# Substitutions in a minibinder against a MarR family regulator

The target is a MarR family transcriptional regulator from Bacilli.

Target sequence: MEHLYETNSSLHTHIVMMKAWRTVESNLGKIVKSNGLTMTQFGVLDVLYAKGPLRICELIQSMLATSGNMTVVLKNMEKQGLIYKETSATDKRATIIGMTEKGKQLFQEILPQHHQEIEEVYRLLSKEQKALLISLLKTFKQVHTEEKQCQENQF

Starting binder sequence: GKEEQVEEVLEELEKSEDADFLLRVLYHMVDRIVPGDHSEEMEELWEIMDEAAEDGDAKGFKKALLEIDDKYLERIIKPFEIFLKIWNEVDD

Backbone model:
Amino acid sequence: MEHLYETNSSLHTHIVMMKAWRTVESNLGKIVKSNGLTMTQFGVLDVLYAKGPLRICELIQSMLATSGNMTVVLKNMEKQGLIYKETSATDKRATIIGMTEKGKQLFQEILPQHHQEIEEVYRLLSKEQKALLISLLKTFKQVHTEEKQCQENQF
Amino acid sequence: GKEEQVEEVLEELEKSEDADFLLRVLYHMVDRIVPGDHSEEMEELWEIMDEAAEDGDAKGFKKALLEIDDKYLERIIKPFEIFLKIWNEVDD
Repeated sequence: MEHLYETNSSLHTHIVMMKAWRTVESNLGKIVKSNGLTMTQFGVLDVLYAKGPLRICELIQSMLATSGNMTVVLKNMEKQGLIYKETSATDKRATIIGMTEKGKQLFQEILPQHHQEIEEVYRLLSKEQKALLISLLKTFKQVHTEEKQCQENQF
Repeated sequence: GKEEQVEEVLEELEKSEDADFLLRVLYHMVDRIVPGDHSEEMEELWEIMDEAAEDGDAKGFKKALLEIDDKYLERIIKPFEIFLKIWNEVDD
């Protein structure tokens, strides 16, 4: 009870990372939310803007969202007229997600202001501190993952 | 019982300034543990929980969470309670 974690342990590091991300996230969402979007919805638009239309599983692989969460997110975005869905020409069981013109225009309007939000948060770190942080975080690319294959039946 | 444990945990979140974040962690645990199905009822529960988490609405989340089969709920709420205790103790 009194020893729930050890200083500088893996658990301590993990919780501090979560708290740090919570703080960063809460300061990066103001412009996006003021335009009627969740950060996840903005993330969908960001991926689609960069990569064009994608199968749902490819979209999920490009984001950090879970499969269950994405079903709800995409349903709401279609209802808002921000994305469209269509059946894949190459795999009739696959659904392709793309941006509408409304979604594209909204994303392009938000993006520069969102980049400014990012700059304001990360100004707390020097260029050298950012480089060190990036280096440390890249170590996690060595962690094995098993999420390389698309599975459309999760939707 | 399980309802009482769920109530205690969610009341703690209702008071938290991190309610929206912590409910998203709980939502992720639900999504990983509870098998998906094609029913509209289950999709509505996921939608309710997702919206409640976004809003930091622990009461709304609780109502949907209690509709989940007890066998899954047991696997979710105890680990989340332990996580929450550690979260509250780590100095940031």

All structures and binding effects described here are computed predictions, not laboratory measurements.

## Binder helix 3 and the surface around target Asn69

The first design carries p.Asp50Phe in binder helix 3, where the aspartate has no steady contact with the target. With this substitution in place, the binder is predicted to outperform the starting design, and it becomes the current lead. Phe50 lies against target Gly68, Asn69, Val72 and Val73. The ring probably buries a largely nonpolar patch that a short, charged side chain cannot use.

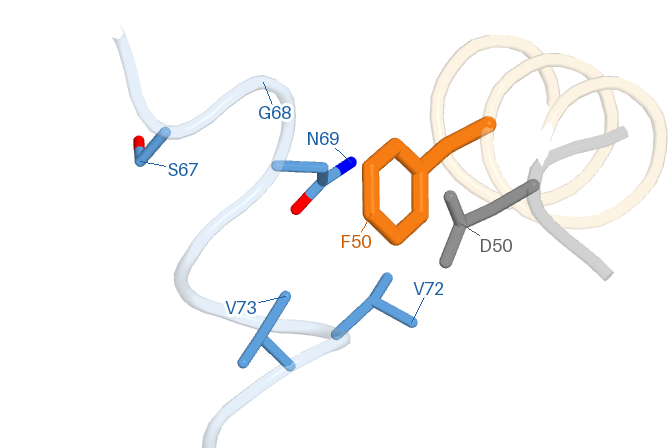
The p.Asp50Phe site with target Gly68, Asn69, Val72 and Val73, showing the old side chain in gray, the new one in orange and target residues in blue. Here and below, any dashes link polar atoms that lie close in one sampled model; a bond that most other predictions lack is treated as absent in the text.

One helical turn away, p.Trp46Asn replaces a tryptophan that only grazes target Asn69. Compared with the current lead, this binder shows a gain in predicted affinity, and the substitution is kept. Asn46 hydrogen-bonds to target Asn69, suggesting that a small amide suits this polar partner better than a bulky ring. Elsewhere, binder Val25 gains contact with target Met18, while binder Glu47 loses a salt bridge to target Lys75.

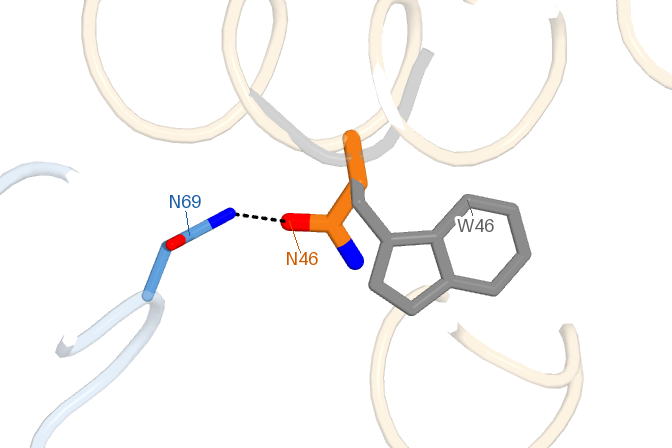
The p.Trp46Asn substitution beside target Asn69.

## The regions around target Lys19 and Ser67

In binder helix 5, p.Trp87Asp removes a tryptophan that rests on target Met18 and Lys19 and forms a backbone hydrogen bond to that lysine. With this change, the complex is expected to be far less stable, and the current lead stands. The binder cannot be placed reliably, so its new contacts are unknown. Aspartate probably cannot replace the broad nonpolar surface that the indole offers to the methionine and the lysine's aliphatic stem.

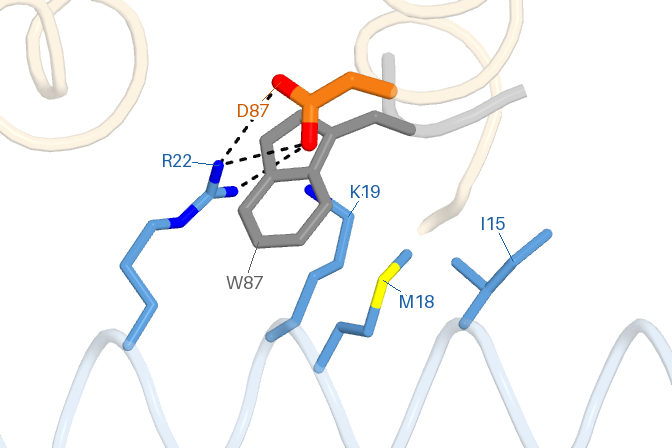
The p.Trp87Asp site with target Ile15, Met18, Lys19 and Arg22.

In binder helix 2, p.His28Trp enlarges a residue that lightly touches target Gly68. The resulting binder roughly matches the current lead in the prediction and is not adopted. Trp28 merely brushes target Ser67, so the larger ring appears to find little extra surface to bury.

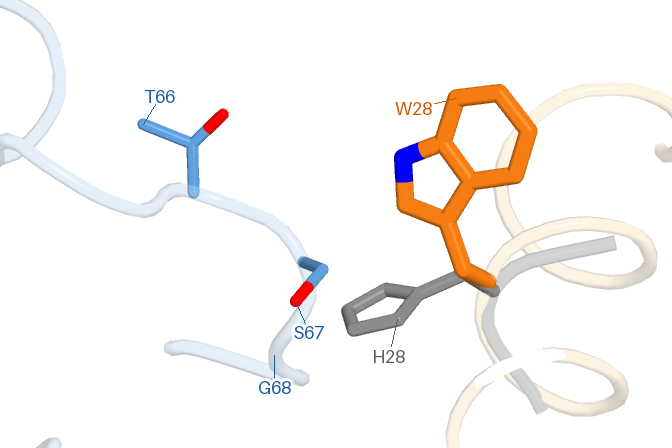
The p.His28Trp substitution near target Thr66, Ser67 and Gly68.

## The binder's C-terminal segment and the target's N-terminal region

The substitution p.Val90Leu lies in the binder's C-terminal loop, where valine contacts target Tyr5 and Ile15 and hydrogen-bonds through its backbone to target Lys19. Relative to the current lead, the binder shows a loss of predicted affinity, so Val90 stays. Leucine keeps these interactions and adds packing against target His12 and Lys19. The contacts alone do not explain the loss, although the site may fit a compact side chain better.

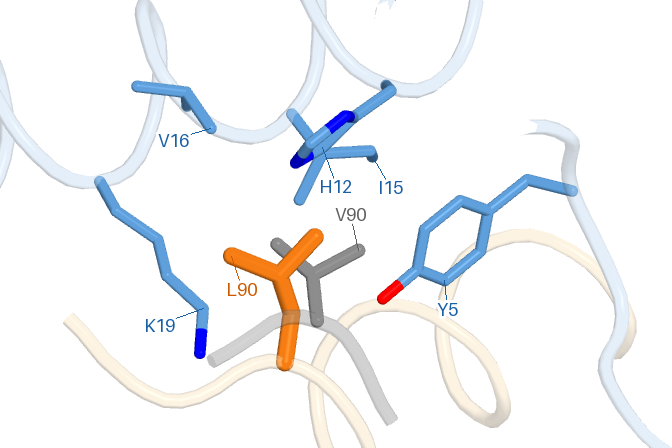
The p.Val90Leu site with target Tyr5, His12, Ile15, Val16 and Lys19.

Nearby, p.Ile86Val shortens a helix 5 side chain that sits against target Leu4. If the binder acquires this substitution, the modelled complex is about as stable as before, and the current lead is unchanged. Val86 contacts target Leu4, Tyr5 and Leu11. This hydrophobic patch seems to tolerate a smaller aliphatic residue, but touching more neighbours brings no evident benefit.

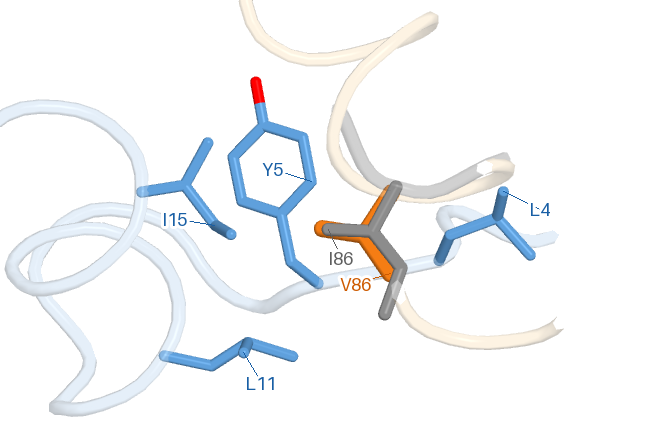
The p.Ile86Val substitution among target Leu4, Tyr5, Leu11 and Ile15.

## Contacts at the target's loops and around its Arg22

The next design combines p.Phe21Tyr, p.Asn46Tyr and p.Glu89Asp. In the current lead, binder Phe21 leans on target Arg22, binder Asn46 hydrogen-bonds to target Asn69, and binder Glu89 hydrogen-bonds to target His3 while touching target Tyr5. With these substitutions, the binder is predicted to underperform the current lead by a wide margin, and none is kept.

Tyr21 contacts target Met18 and Arg22. Asp89 retains the bond to target His3, packs along target His3, Leu4 and Tyr5, and bonds to the backbone of that leucine. Tyr46, however, only skims target Asn69. Elsewhere, binder Asp20 and Glu47 gain salt bridges, but binder Arg24 approaches the like-charged target Arg22 and binder Val25 leaves target Met18. The lost hydrogen bond at position 46 is one plausible cause, though no substitution is isolated.

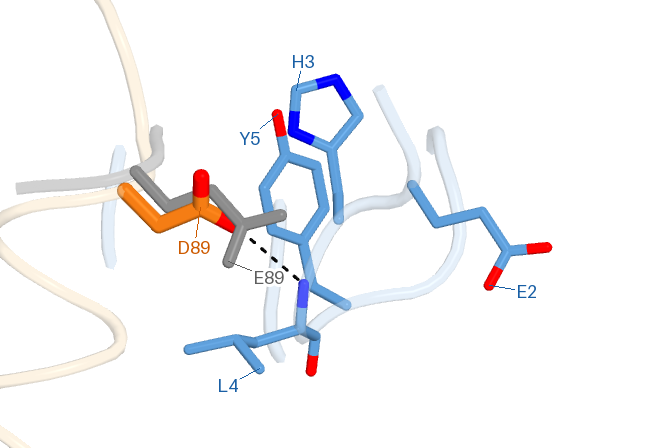
The p.Glu89Asp site with target Glu2, His3, Leu4 and Tyr5.

The substitution p.His28Ser shrinks the binder histidine that grazes target Gly68. Against the current lead, there is essentially no change in predicted affinity, and His28 is retained. Ser28 makes only marginal contact with target Ser67. Since tryptophan and serine fare alike, this position probably contributes little.

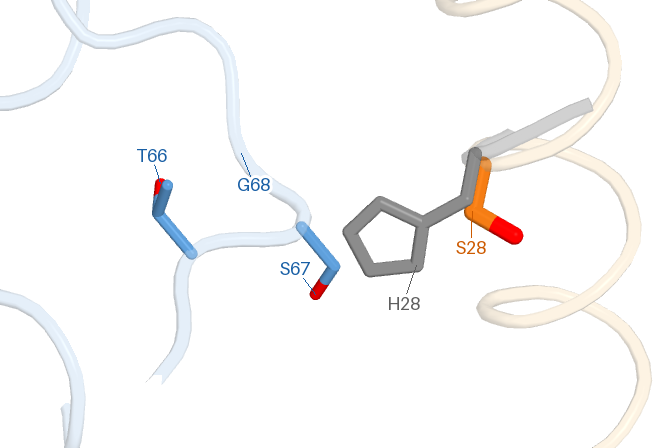
The p.His28Ser substitution near target Thr66, Ser67 and Gly68.

Another design joins p.Tyr27Leu, p.Glu51Thr and p.Val90Gln. Binder Tyr27 covers target Gly68, binder Glu51 lies against target Val72, and binder Val90 contacts target Tyr5, Ile15 and Lys19. With these changes, the complex is expected to be much less stable, and the design is set aside. No dependable binding geometry emerges. A polar glutamine may suit the nonpolar site at position 90 poorly, but losing packing at either of the other positions could matter as much.

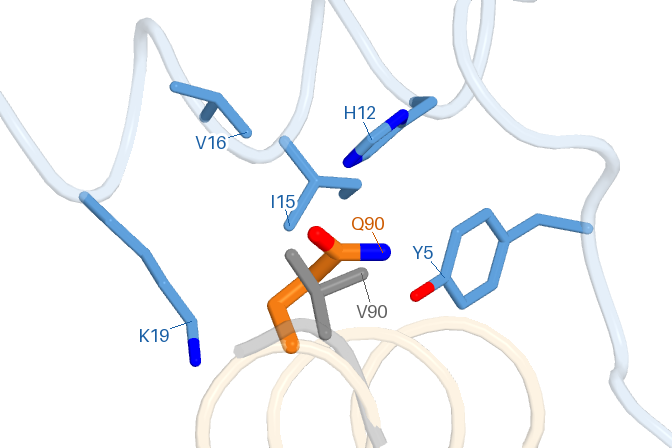
The p.Val90Gln substitution, laid onto the earlier design's pose, with target Tyr5, His12, Ile15, Val16 and Lys19.

The substitutions p.Glu17Asp, p.Arg24Asn and p.Asp91Asn come together. Binder Arg24 forms a salt bridge with target Glu25, whereas binder Glu17 and Asp91 only brush target Arg22 and Tyr5, respectively. So altered, the binder falls far behind the current lead in the prediction and is dropped. Asp17 makes a backbone hydrogen bond to target Arg22, but neither new asparagine holds a steady contact. Binder Asp20 also pairs with target Arg22, and binder Ile86 reaches target Tyr5. Losing the bridge to target Glu25 may outweigh these gains, although that change is not tested alone.

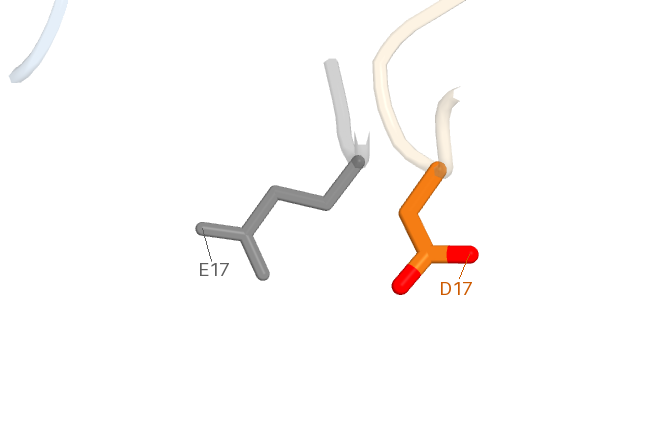
The p.Glu17Asp site, with no target residue close enough to be drawn.

## The patch around target Leu4 and the interface rim

A further design carries p.Lys78Arg, p.Ile86Leu and p.Asp91Pro. Binder Lys78 has no persistent target contact, binder Ile86 rests on target Leu4, and binder Asp91 grazes target Tyr5. Compared with the current lead, this binder gains predicted affinity, and all three substitutions are carried forward. Leu86 nestles among target Leu4, Tyr5, Leu11 and Ile15, Pro91 lightly touches target Tyr5 and Lys19, and Arg78 remains unengaged. Leucine may fill the patch better than isoleucine or valine, and proline may stiffen the loop, but their contributions cannot be separated.

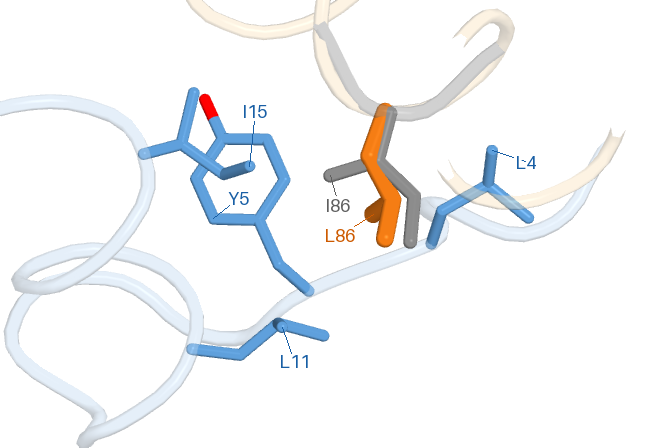
The p.Ile86Leu substitution among target Leu4, Tyr5, Leu11 and Ile15.

In the design with p.Ser16His, p.His28Asn and p.Lys63Glu, the only replaced residue in steady contact is His28, which now lies against target Ser67. With this set, the modelled complex is about as stable as before, and the current lead stands. Asn28 skims target Ser67 and Gly68, while binder His16 and Glu63 find no steady partner. This again suggests that position 28 is permissive.

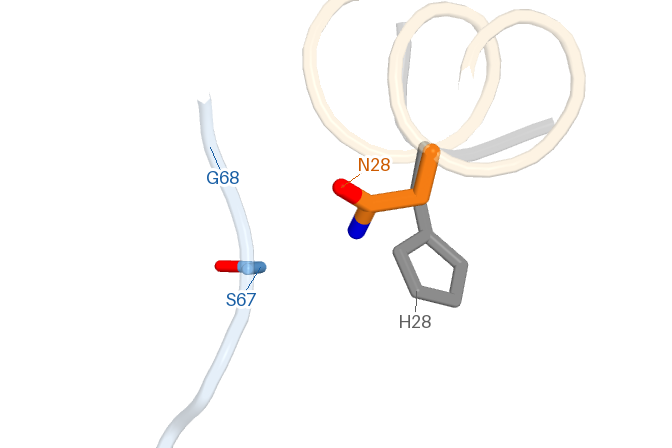
The p.His28Asn substitution beside target Ser67 and Gly68.

## The surfaces around target Asn69 and Tyr5

The combination of p.Asn46Ile, p.Glu51Ile and p.Glu89Arg alters both surfaces. Binder Asn46 hydrogen-bonds to target Asn69, binder Glu51 contacts target Val72, and binder Glu89 bonds to target His3 while lying along target Leu4 and Tyr5. With these substitutions in place, the binder is predicted to do far worse than the current lead and is discarded. Ile46 and Ile51 scarcely reach the former partners, and Arg89 keeps only target Tyr5. The lost hydrogen bonds and reduced packing probably share responsibility.

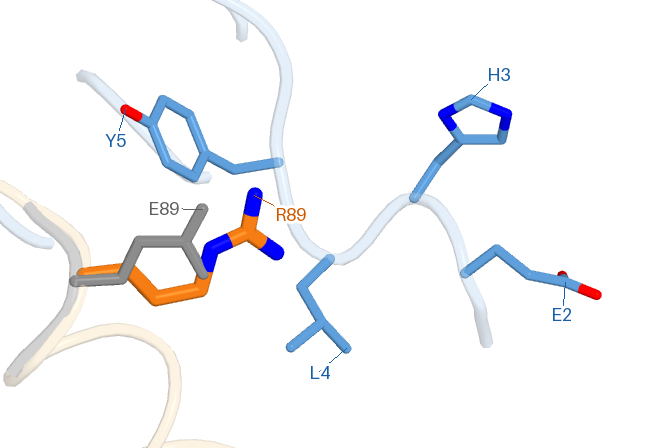
The p.Glu89Arg site with target Glu2, His3, Leu4 and Tyr5.

The next design brings together p.Asp18Leu, p.Phe50Lys and p.Glu54Arg. Binder Asp18 forms a salt bridge with target Arg22, binder Phe50 covers target Gly68, Asn69, Val72 and Val73, and binder Glu54 just reaches target Thr38. Relative to the current lead, the binder shows a large loss of predicted affinity, and the changes are rejected. Its position on the target is uncertain, so no new contacts can be assigned. Removing a salt bridge and presenting a charge to the valine patch are both plausible causes.

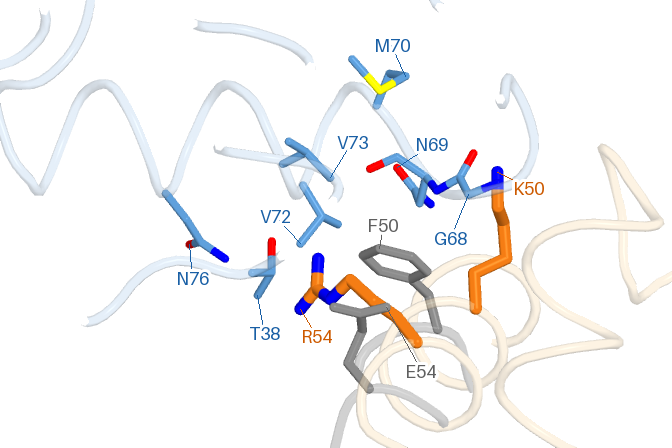
The p.Phe50Lys and p.Glu54Arg substitutions, laid onto the earlier design's pose, with target residues including Thr38, Asn69, Val72 and Val73.

Another set comprises p.Tyr27Gln, p.Glu89Phe and p.Val90Ile. Binder Tyr27 rests on target Gly68, binder Glu89 engages target His3, Leu4 and Tyr5, and binder Val90 meets target Tyr5, Ile15 and Lys19. If the binder acquires this set, the complex is expected to be less stable, so the current lead is kept. Ile90 preserves the valine's contacts, Gln27 only brushes target Asn69, and Phe89 lies against target Met1, Glu2 and Tyr5 without the bond to target His3.

Elsewhere, binder Phe21 gains contact with target Trp21, and binder Leu86 trades target Ile15 for Met1. Binder Asn46 loses its hydrogen bond, and binder Phe50 leaves target Gly68. These scattered changes suggest a shift in how the binder sits, which cannot be traced to one substitution.

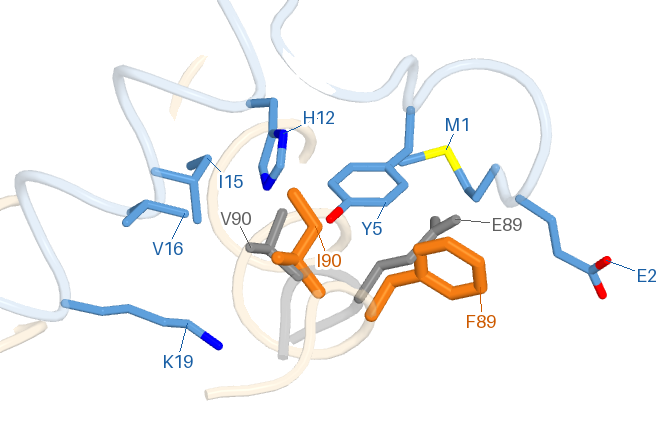
The p.Val90Ile and p.Glu89Phe substitutions with target residues including Met1, Glu2, Tyr5, Ile15 and Lys19.

## The whole interface

The best design carries p.Trp46Asn, p.Asp50Phe, p.Lys78Arg, p.Ile86Leu and p.Asp91Pro. It is predicted to bind far better than the starting design, and its interface is modelled with confidence.

Final binder sequence: GKEEQVEEVLEELEKSEDADFLLRVLYHMVDRIVPGDHSEEMEELNEIMFEAAEDGDAKGFKKALLEIDDKYLERIIRPFEIFLKLWNEVPD

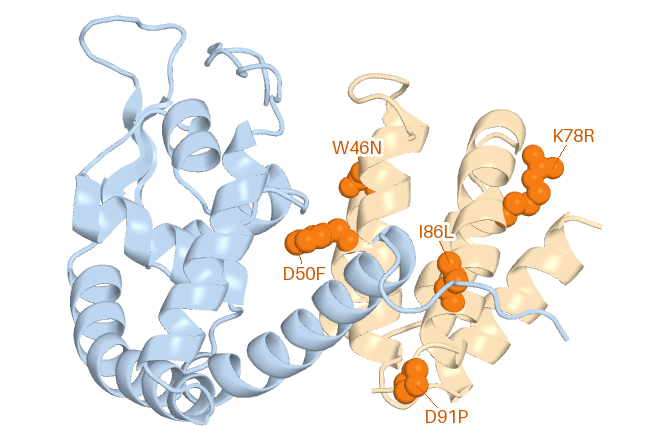
The final complex, with the target in pale blue, the binder in pale orange and side chains that differ from the start as orange spheres.

The predictions favor a binder that covers two nonpolar regions of the target. Near target Val72 and Val73, they favor an aromatic ring at binder position 50, with a small amide at position 46 to hydrogen-bond to target Asn69. Along the target's N-terminal region, they favor binder Trp87 over target Met18 and Lys19, and a compact valine at binder position 90. Single substitutions support each of these preferences. Binder Phe83, which is never varied, and an aliphatic residue at position 86, possibly best as leucine, complete this packing.

Combined substitutions give weaker support for keeping binder Tyr27 and Glu51, along with the pairings of binder Asp18, Arg24 and Glu89 with target Arg22, Glu25 and His3, respectively. Binder position 28 accepts varied side chains. The predictions disfavor charged residues in place of the aromatic anchors, bulky or nonpolar residues at position 46, and larger side chains at position 90, even when these touch more of the target.